The target was an HTH arsR-type domain-containing protein from Verrucomicrobiota.

Target sequence (residues cited without a prefix): MIDFDQIDKTIHEKARLSIMTLLASRGEWSFQEMKAELGMSDGNLITHLRTLTAAEFVKEDRDESGNRPRTTYKLTAAGKKAFKNYIDLLESIVKSIKPDA

Starting antibody Fv (heavy chain H: and light chain L:, each numbered sequentially): VH: QVQLQQSGPRLVRPSQTLSLTCAISGDSITNTKYDWSWIRQSPSRGLEWLGRTFYVDEFLNDYAVSVKSRITVNPDTSRNQFTLQLNSVTPEDTALYYCARITYISPPGVPNFLFYWGQGTLVTVSS VL: QSALTQPASVSGSPGQSITISCTGTSSNIGGGYGVNWYQQHPDKAPKVLLYEDSTRRSGVSSRFSGSKSGNTASLTISGLQAEDQADYHCSSYDSELRTVFGGGTKLTVL

This is the structural model for those sequences.
Amino acid sequence: MIDFDQIDKTIHEKARLSIMTLLASRGEWSFQEMKAELGMSDGNLITHLRTLTAAEFVKEDRDESGNRPRTTYKLTAAGKKAFKNYIDLLESIVKSIKPDA
Amino acid sequence: QVQLQQSGPRLVRPSQTLSLTCAISGDSITNTKYDWSWIRQSPSRGLEWLGRTFYVDEFLNDYAVSVKSRITVNPDTSRNQFTLQLNSVTPEDTALYYCARITYISPPGVPNFLFYWGQGTLVTVSS
Amino acid sequence: QSALTQPASVSGSPGQSITISCTGTSSNIGGGYGVNWYQQHPDKAPKVLLYEDSTRRSGVSSRFSGSKSGNTASLTISGLQAEDQADYHCSSYDSELRTVFGGGTKLTVL
């Protein structure tokens, strides 16, 4: 039996799901790389990243020691676990729609 | 404890540039958690969000469509402040102007909204 | 040209409950973006009452409650008191996550 209350509302949003998917596919992404890949505006992207960071699913890493400040983002351990649980729940939903699957 | 202190002229002539400054204490303008915004209020239009600046690797800006062609928000890290410039003003730009620190965080149970207002500056655009 | 629609005025007697609506579109409230509510007394800046649809700011009375369904959010004030007489504003975010405001509602306590 699927418990729809277990859907993670932080991840279950089109933009945030897209961000989590990118971060899960590769280690670190810069803000500009994610913006280009997702086709998001500056304000949209930063707001969703702040949401994921506040949930402790994403970590911001700022490197100010080099030629220019650099900010990259990656999943935390909690973010990786939450994303896996979200995907596992989606798999269960797909299975329930296809009886006898 | 963040505080936002506004300054700038209260009377501006039509066709000129309205310029206001918001000085920040208790936080940094480069704090990546927040937008630094300008909002105005008039009896005929109510509250209007005008635009924001925010920092990632550099300052980025986002403006309301209604003022996009006339507005600039300028951050200044050395003074920890940000400035509104609104060009080519008309009497329709007469309003009470606020600066604000804003964030949006959108899951239930996580604070999605931290909002601090400056004290407000009534700007009259008149000959 | 407020992005969100509020009634211009609402009135009620002390002790009654009143509801103020805030209606947007699928590109803001209906897209699941959080709704904020503000109280503004004359000559003062707006103060946040509720954020994220229904979360009360610290120190706000439980007489203030919020809900959201589809494109419409609602602020309910129960046990109406004279000091509740003020302007009430709503805000949300559009699909570019810019702040959008309602036109404001004047609450009169009779």

All structures and binding outcomes here were predictions, and none was backed by experiment.

The first step was H:P107->S, which, if tested, should come out ahead of the starting design. In CDR-H3, the proline had rested against the target's T51, whereas the serine lay against T10 and hydrogen-bonded to it. H:I105 also reached R50, and H:S106 bonded to R16, suggesting that a more flexible, polar loop fitted this surface better. The variant became the running best.

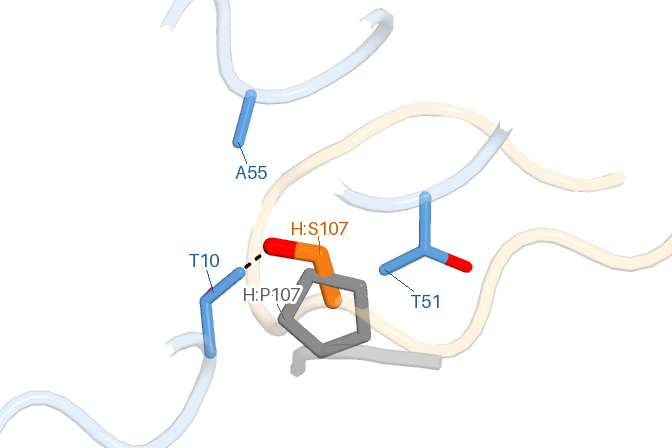
H:P107->S beside T10, T51 and A55, with the old side chain gray, the new one orange and target residues blue. In every panel, a dashed line is a polar contact in that particular model; a bond that most other predictions lack is treated as absent in the text.

Predicted affinity fell sharply with H:F54->S, H:V56->F and H:D57->P. In CDR-H2, H:F54 had covered D42, G43 and I46, H:V56 had touched F31 and I46, and H:D57 had hydrogen-bonded to T71 on a target strand. The variant could not be placed reliably, so its contacts were unknown, though losing both an aromatic ring and a hydrogen-bonding group plausibly undid the loop's fit.

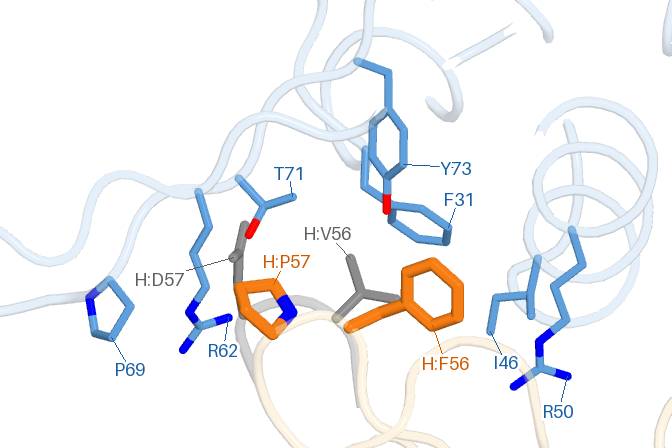
H:V56->F and H:D57->P with target residues including F31, I46, R62 and T71.

With H:Y104->Q and L:E96->Y, the modelled grip was far looser than that of the running best. The H:Y104 ring had leaned on T47, and L:E96 in CDR-L3 had hydrogen-bonded to S41. No trustworthy arrangement of the complex emerged, and either mutation could have been responsible.

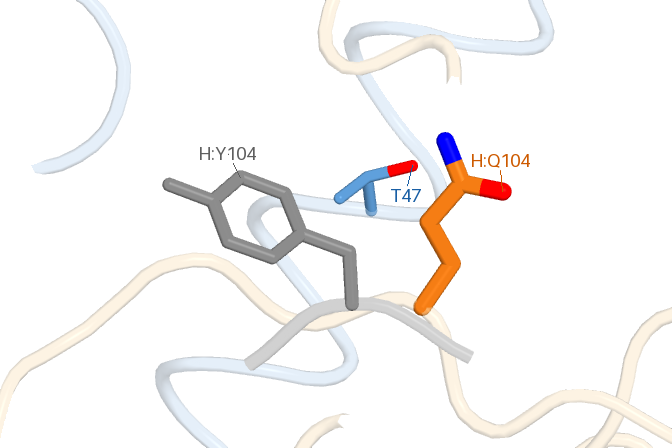
H:Y104->Q next to the target's T47.

The combination of H:D35->W, H:S106->D and L:L97->N was a large predicted regression from the running best. It replaced the salt-bridge partner of R50, a serine bonded to R16, and a leucine lying across N44, T47 and H48. The new binding geometry was too uncertain to apportion the damage.

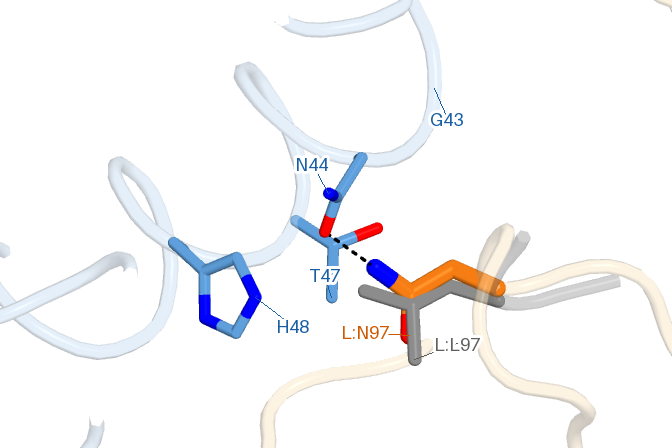
L:L97->N beside the target's G43, N44, T47 and H48.

Computationally, the binder carrying H:F54->A, H:V56->L and H:D57->T bound far less favorably than the running best. Again there was no dependable model of the complex. Leucine kept H:56 hydrophobic and threonine could in principle hydrogen-bond, but alanine was presumably too small to replace the ring against D42, G43 and I46.

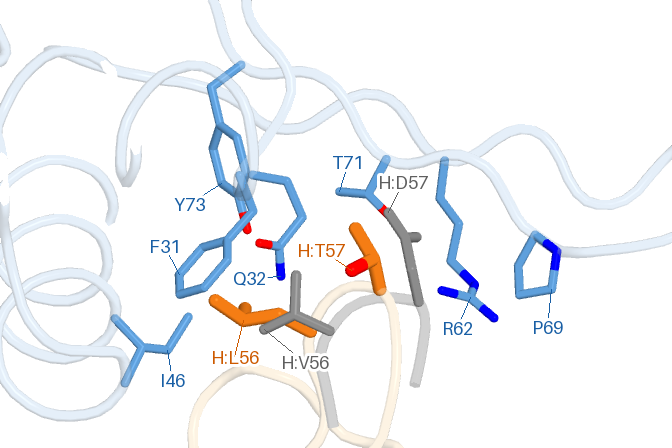
H:D57->T and H:V56->L, overlaid on the earlier design's pose, near the target's F31, I46, R62 and T71.

If tested, the next variant, H:K33->A with H:R52->K and H:F54->V, should fall behind the running best. H:A33 kept the hydrogen bond to R50, which needed only its backbone. H:K52 lost the arginine's glancing contact with G43 and T47, and H:V54 retained I46 but no longer reached D42 or G43. Thinner coverage of this helix was a likely cause, though no mutation was isolated.

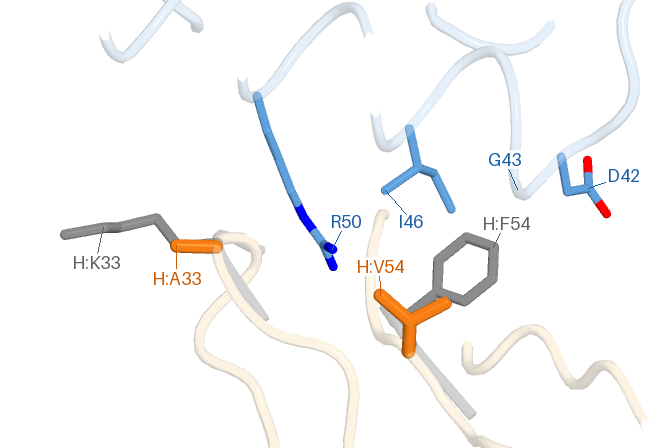
H:F54->V and H:K33->A with the target's D42, G43, I46 and R50.

Predicted affinity for H:L60->D went down. The CDR-H2 leucine had sat against F31 and D42; the aspartate gave up F31 and put its negative charge beside that of D42. Repulsion and the lost hydrophobic contact probably both mattered. Farther away, the bond from H:S106 to R16 disappeared.

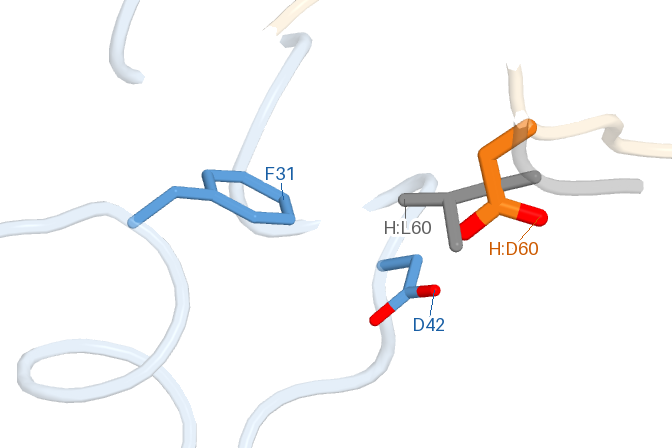
H:L60->D beside the target's F31 and D42.

With H:Y55->F, the modelled grip was about as tight as before. The ring still lay against R62, but the hydrogen bond to that arginine was gone, as was the one between H:S106 and R16. The hydroxyl therefore seemed to contribute little. The running best kept its tyrosine.

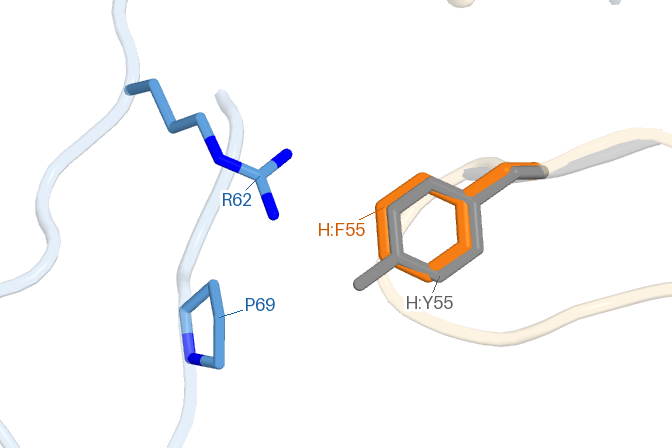
H:Y55->F near the target's R62 and P69.

L:S95->E brought essentially no predicted change from the running best. The CDR-L3 serine had only grazed N44, and the glutamate hydrogen-bonded to it through its backbone. The new carboxylate found no target partner, which may explain the indifference, and the mutation was not kept at this step.

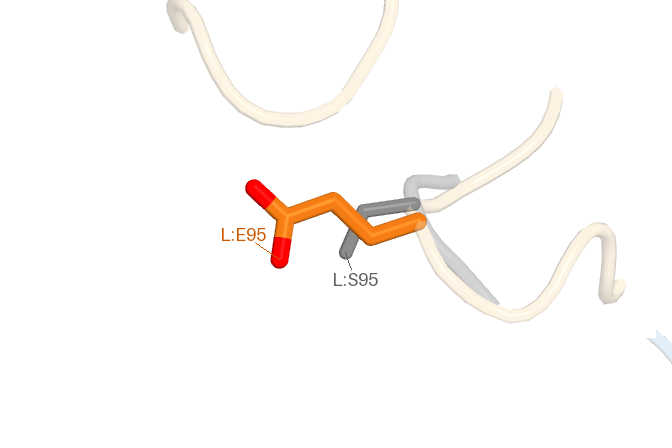
L:S95->E, with no target residue close enough to be drawn.

Computationally, H:D57->P on its own bound less favorably than the running best. The aspartate had lain along R70 and T71, hydrogen-bonding to both the backbone and side chain of T71. Proline merely touched T71, and H:F54 slipped off G43. The strand apparently needed a hydrogen-bonding partner, a role ill suited to a residue with neither a polar side chain nor an amide hydrogen.

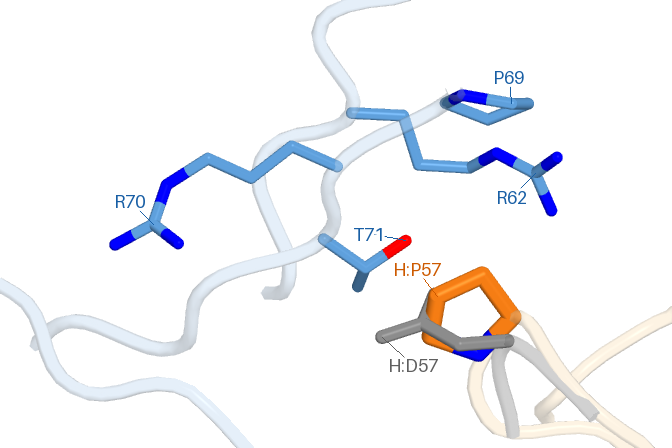
H:D57->P beside the target's R62, P69, R70 and T71.

If H:Y55->L and H:S106->K were tested together, they should come out far ahead of the running best. H:L55 stayed against R62, trading the tyrosine's hydrogen bond for a backbone bond to R50, while H:K106 gave up bonds to R16 and T51 to rest on A55. The changes spread: H:R52 now bonded to T47 and the G43 backbone, and the H:V56 backbone to T71, while H:K33 and H:Y34 released R50 and H:F54 left G43. This looked like a reseating of the loops, creditable to neither mutation alone. Both were carried forward.

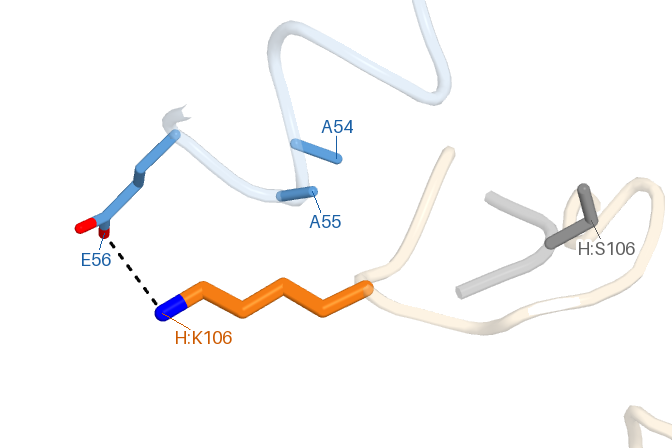
H:S106->K near the target's A54, A55 and E56, with the old binder overlaid on the new pose.

Predicted affinity dropped steeply with H:D57->Q, H:L60->S and H:G109->Y. H:Q57 kept a backbone bond to R62 but exchanged the T71 backbone for that of P69. H:S60 left F31 to hydrogen-bond with D42, and H:Y109 preserved the glycine's backbone bond to R16. The new polar contacts seemed poor substitutes for those with T71 and F31, although replacing a loop glycine might also have introduced strain.

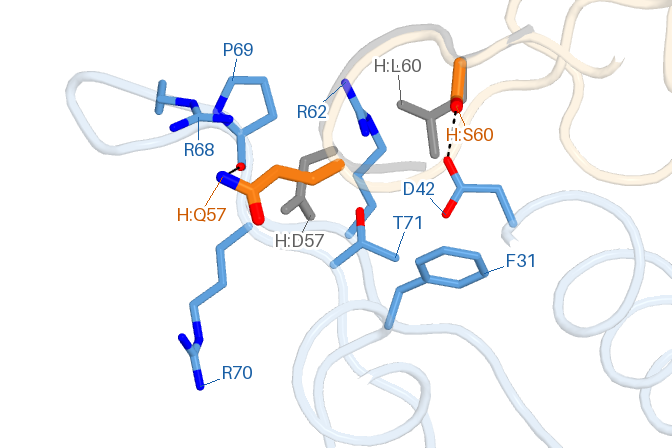
H:D57->Q and H:L60->S with target residues including F31, D42, P69 and T71.

The modelled grip loosened with H:L60->Y and H:P108->W. The tyrosine kept F31, added D42 and hydrogen-bonded to Q32, while the tryptophan lay on K9 as the proline had. Elsewhere H:V56 settled against T71, but the salt bridge from H:E58 to R68 was lost. Apart from that loss, the contacts did little to explain the decline.

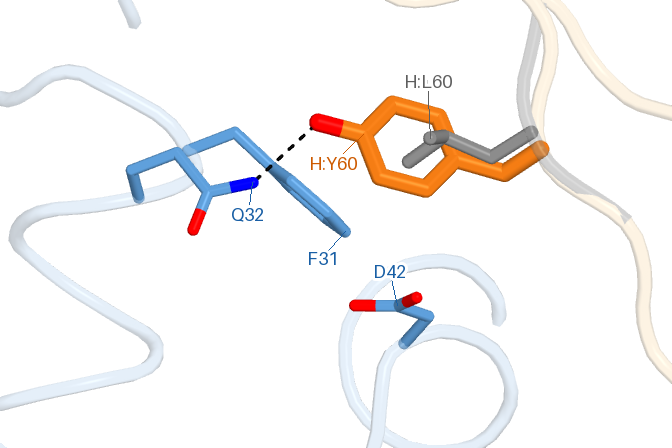
H:L60->Y beside the target's F31, Q32 and D42.

H:I105->L with L:L97->T amounted to no real predicted change, and the running best stood. H:105 remained at the fringe near A54, while L:T97 lost the leucine's hold on N44, T47 and H48. L:Y93 picked up N44 and T47, and L:Y33 bonded to E13. These gains perhaps offset both that loss and the contacts dropped by H:E58, H:K106 and H:S107 with R68, A55 and T10, respectively.

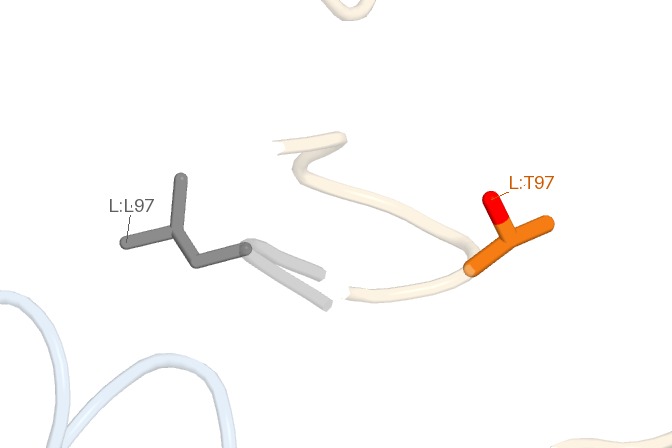
L:L97->T, with the old binder overlaid on the new pose and no target residue near enough to be drawn.

Computationally, the binder carrying H:T103->Q, H:P111->G and L:S95->E bound more favorably than the running best, and replaced it. Neither H:Q103 nor H:G111 touched the target consistently, though the proline had brushed T51, and L:E95 only skimmed N44, like the serine. The gain seemed indirect: the H:V110 backbone now bonded to T51, possibly because the adjacent glycine let CDR-H3 adjust, but the individual contributions were not separated.

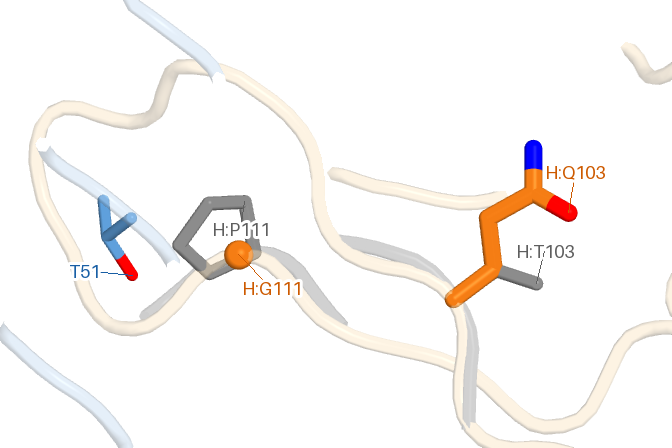
H:P111->G and H:T103->Q with the target's T51.

If tested, H:T32->R with H:G109->Y should trail the running best. In CDR-H1, the arginine turned the threonine's hydrogen bond with E60 into a salt bridge, but also brought positive charge close to R62. H:Y109 kept the backbone bond to R16, while H:V110 lost its bond to T51. Either repulsion or a disturbed CDR-H3 could have outweighed the new ion pair.

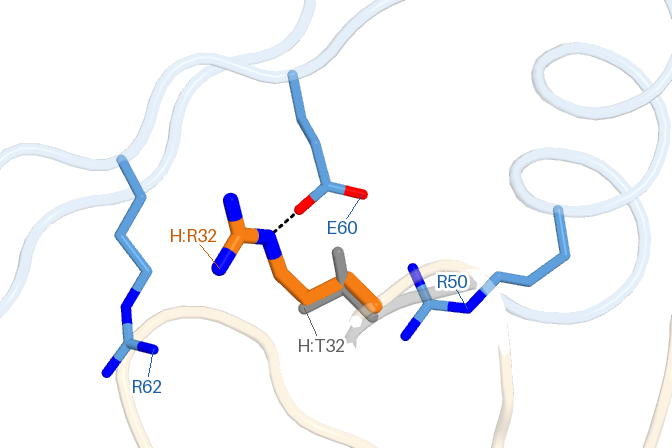
H:T32->R among the target's R50, E60 and R62.

Predicted affinity for H:Y104->R with L:L97->D was far lower. The tyrosine had lain against T47 and R50, and the arginine kept only T47. L:D97 bonded to T47 and reached G43 but left H48. Despite some gains elsewhere, H:L55 released R50, H:R52 came close to that like charge, and CDR-H3 lost contacts with A55 and T10. Extra positive charge around R50 may have unsettled the site, though the aspartate could have shared the blame.

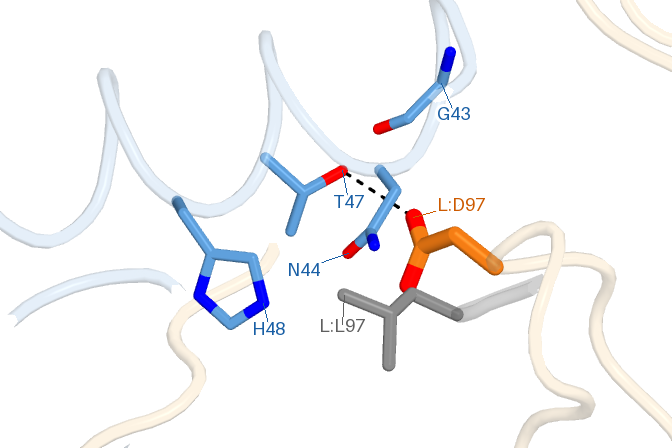
L:L97->D beside the target's G43, N44, T47 and H48.

With H:D35->R and H:R52->Y, the modelled grip was far looser than before. H:D35 had formed the salt bridge with R50, and H:R52 had hydrogen-bonded to G43 and T47. The variant found no convincing placement; reversing the charge opposite R50 was a plausible cause, as was removing the arginine's hydrogen-bond donors.

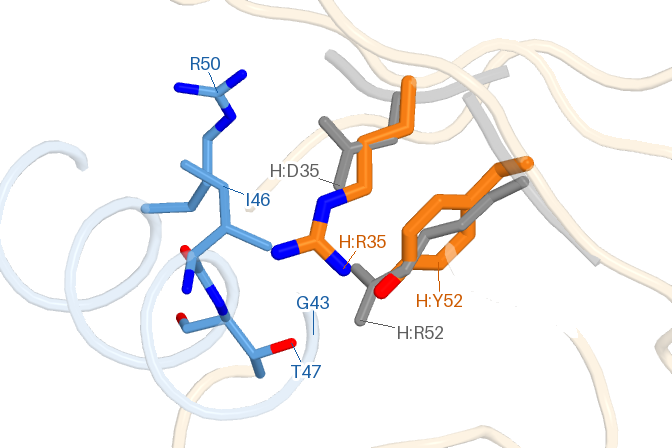
H:D35->R and H:R52->Y, overlaid on the earlier design's pose, with the target's G43, I46, T47 and R50.

The best design in the series carried H:Y55->L, H:T103->Q, H:S106->K, H:P107->S, H:P111->G and L:S95->E. It was predicted to bind far better than the start, and its interface was modelled with confidence.

Final sequence: VH: QVQLQQSGPRLVRPSQTLSLTCAISGDSITNTKYDWSWIRQSPSRGLEWLGRTFLVDEFLNDYAVSVKSRITVNPDTSRNQFTLQLNSVTPEDTALYYCARIQYIKSPGVGNFLFYWGQGTLVTVSS VL: QSALTQPASVSGSPGQSITISCTGTSSNIGGGYGVNWYQQHPDKAPKVLLYEDSTRRSGVSSRFSGSKSGNTASLTISGLQAEDQADYHCSSYDEELRTVFGGGTKLTVL

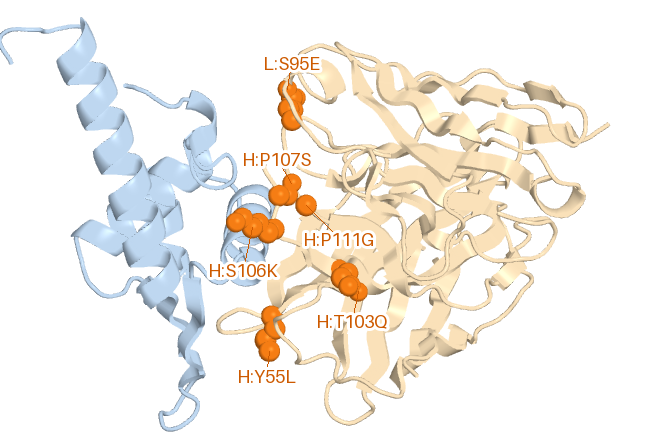
The whole final complex, with the target pale blue, the binder pale orange and side chains that differ from the start as orange spheres.

Overall, the predictions favored a binder that covered the target's helical surface from D42 to A55 while holding the strand residues E60, R62 and T71. Around R50, the best design had an acidic H:D35, an aromatic H:Y104 and a small, polar H:T32 that also bonded to E60. H:R52 supplied hydrogen bonds to G43 and T47, and the H:F54 ring covered D42 and I46. Those preferences were inferred from combined mutations. Single mutations gave firmer support for a hydrophobic H:L60 against F31, which H:V56 also touched, and for H:D57 as a hydrogen-bonding partner of T71.

At H:55, a nonpolar side chain against R62 sufficed, and leucine paired with H:K106 gave the largest predicted gain. CDR-H3 fared best in variants with serine at H:107 and glycine at H:111 in place of prolines, its backbone bonding to T10, R16 and T51. In the light chain, L:E96 and L:L97 contacted S41 and the helix, although threonine at L:97 was tolerated in one combination. The predictions disfavored variants that put an acid beside D42, added arginines around R50 or R62, shrank H:F54, replaced H:D57, or placed bulky aromatics at H:108 or H:109.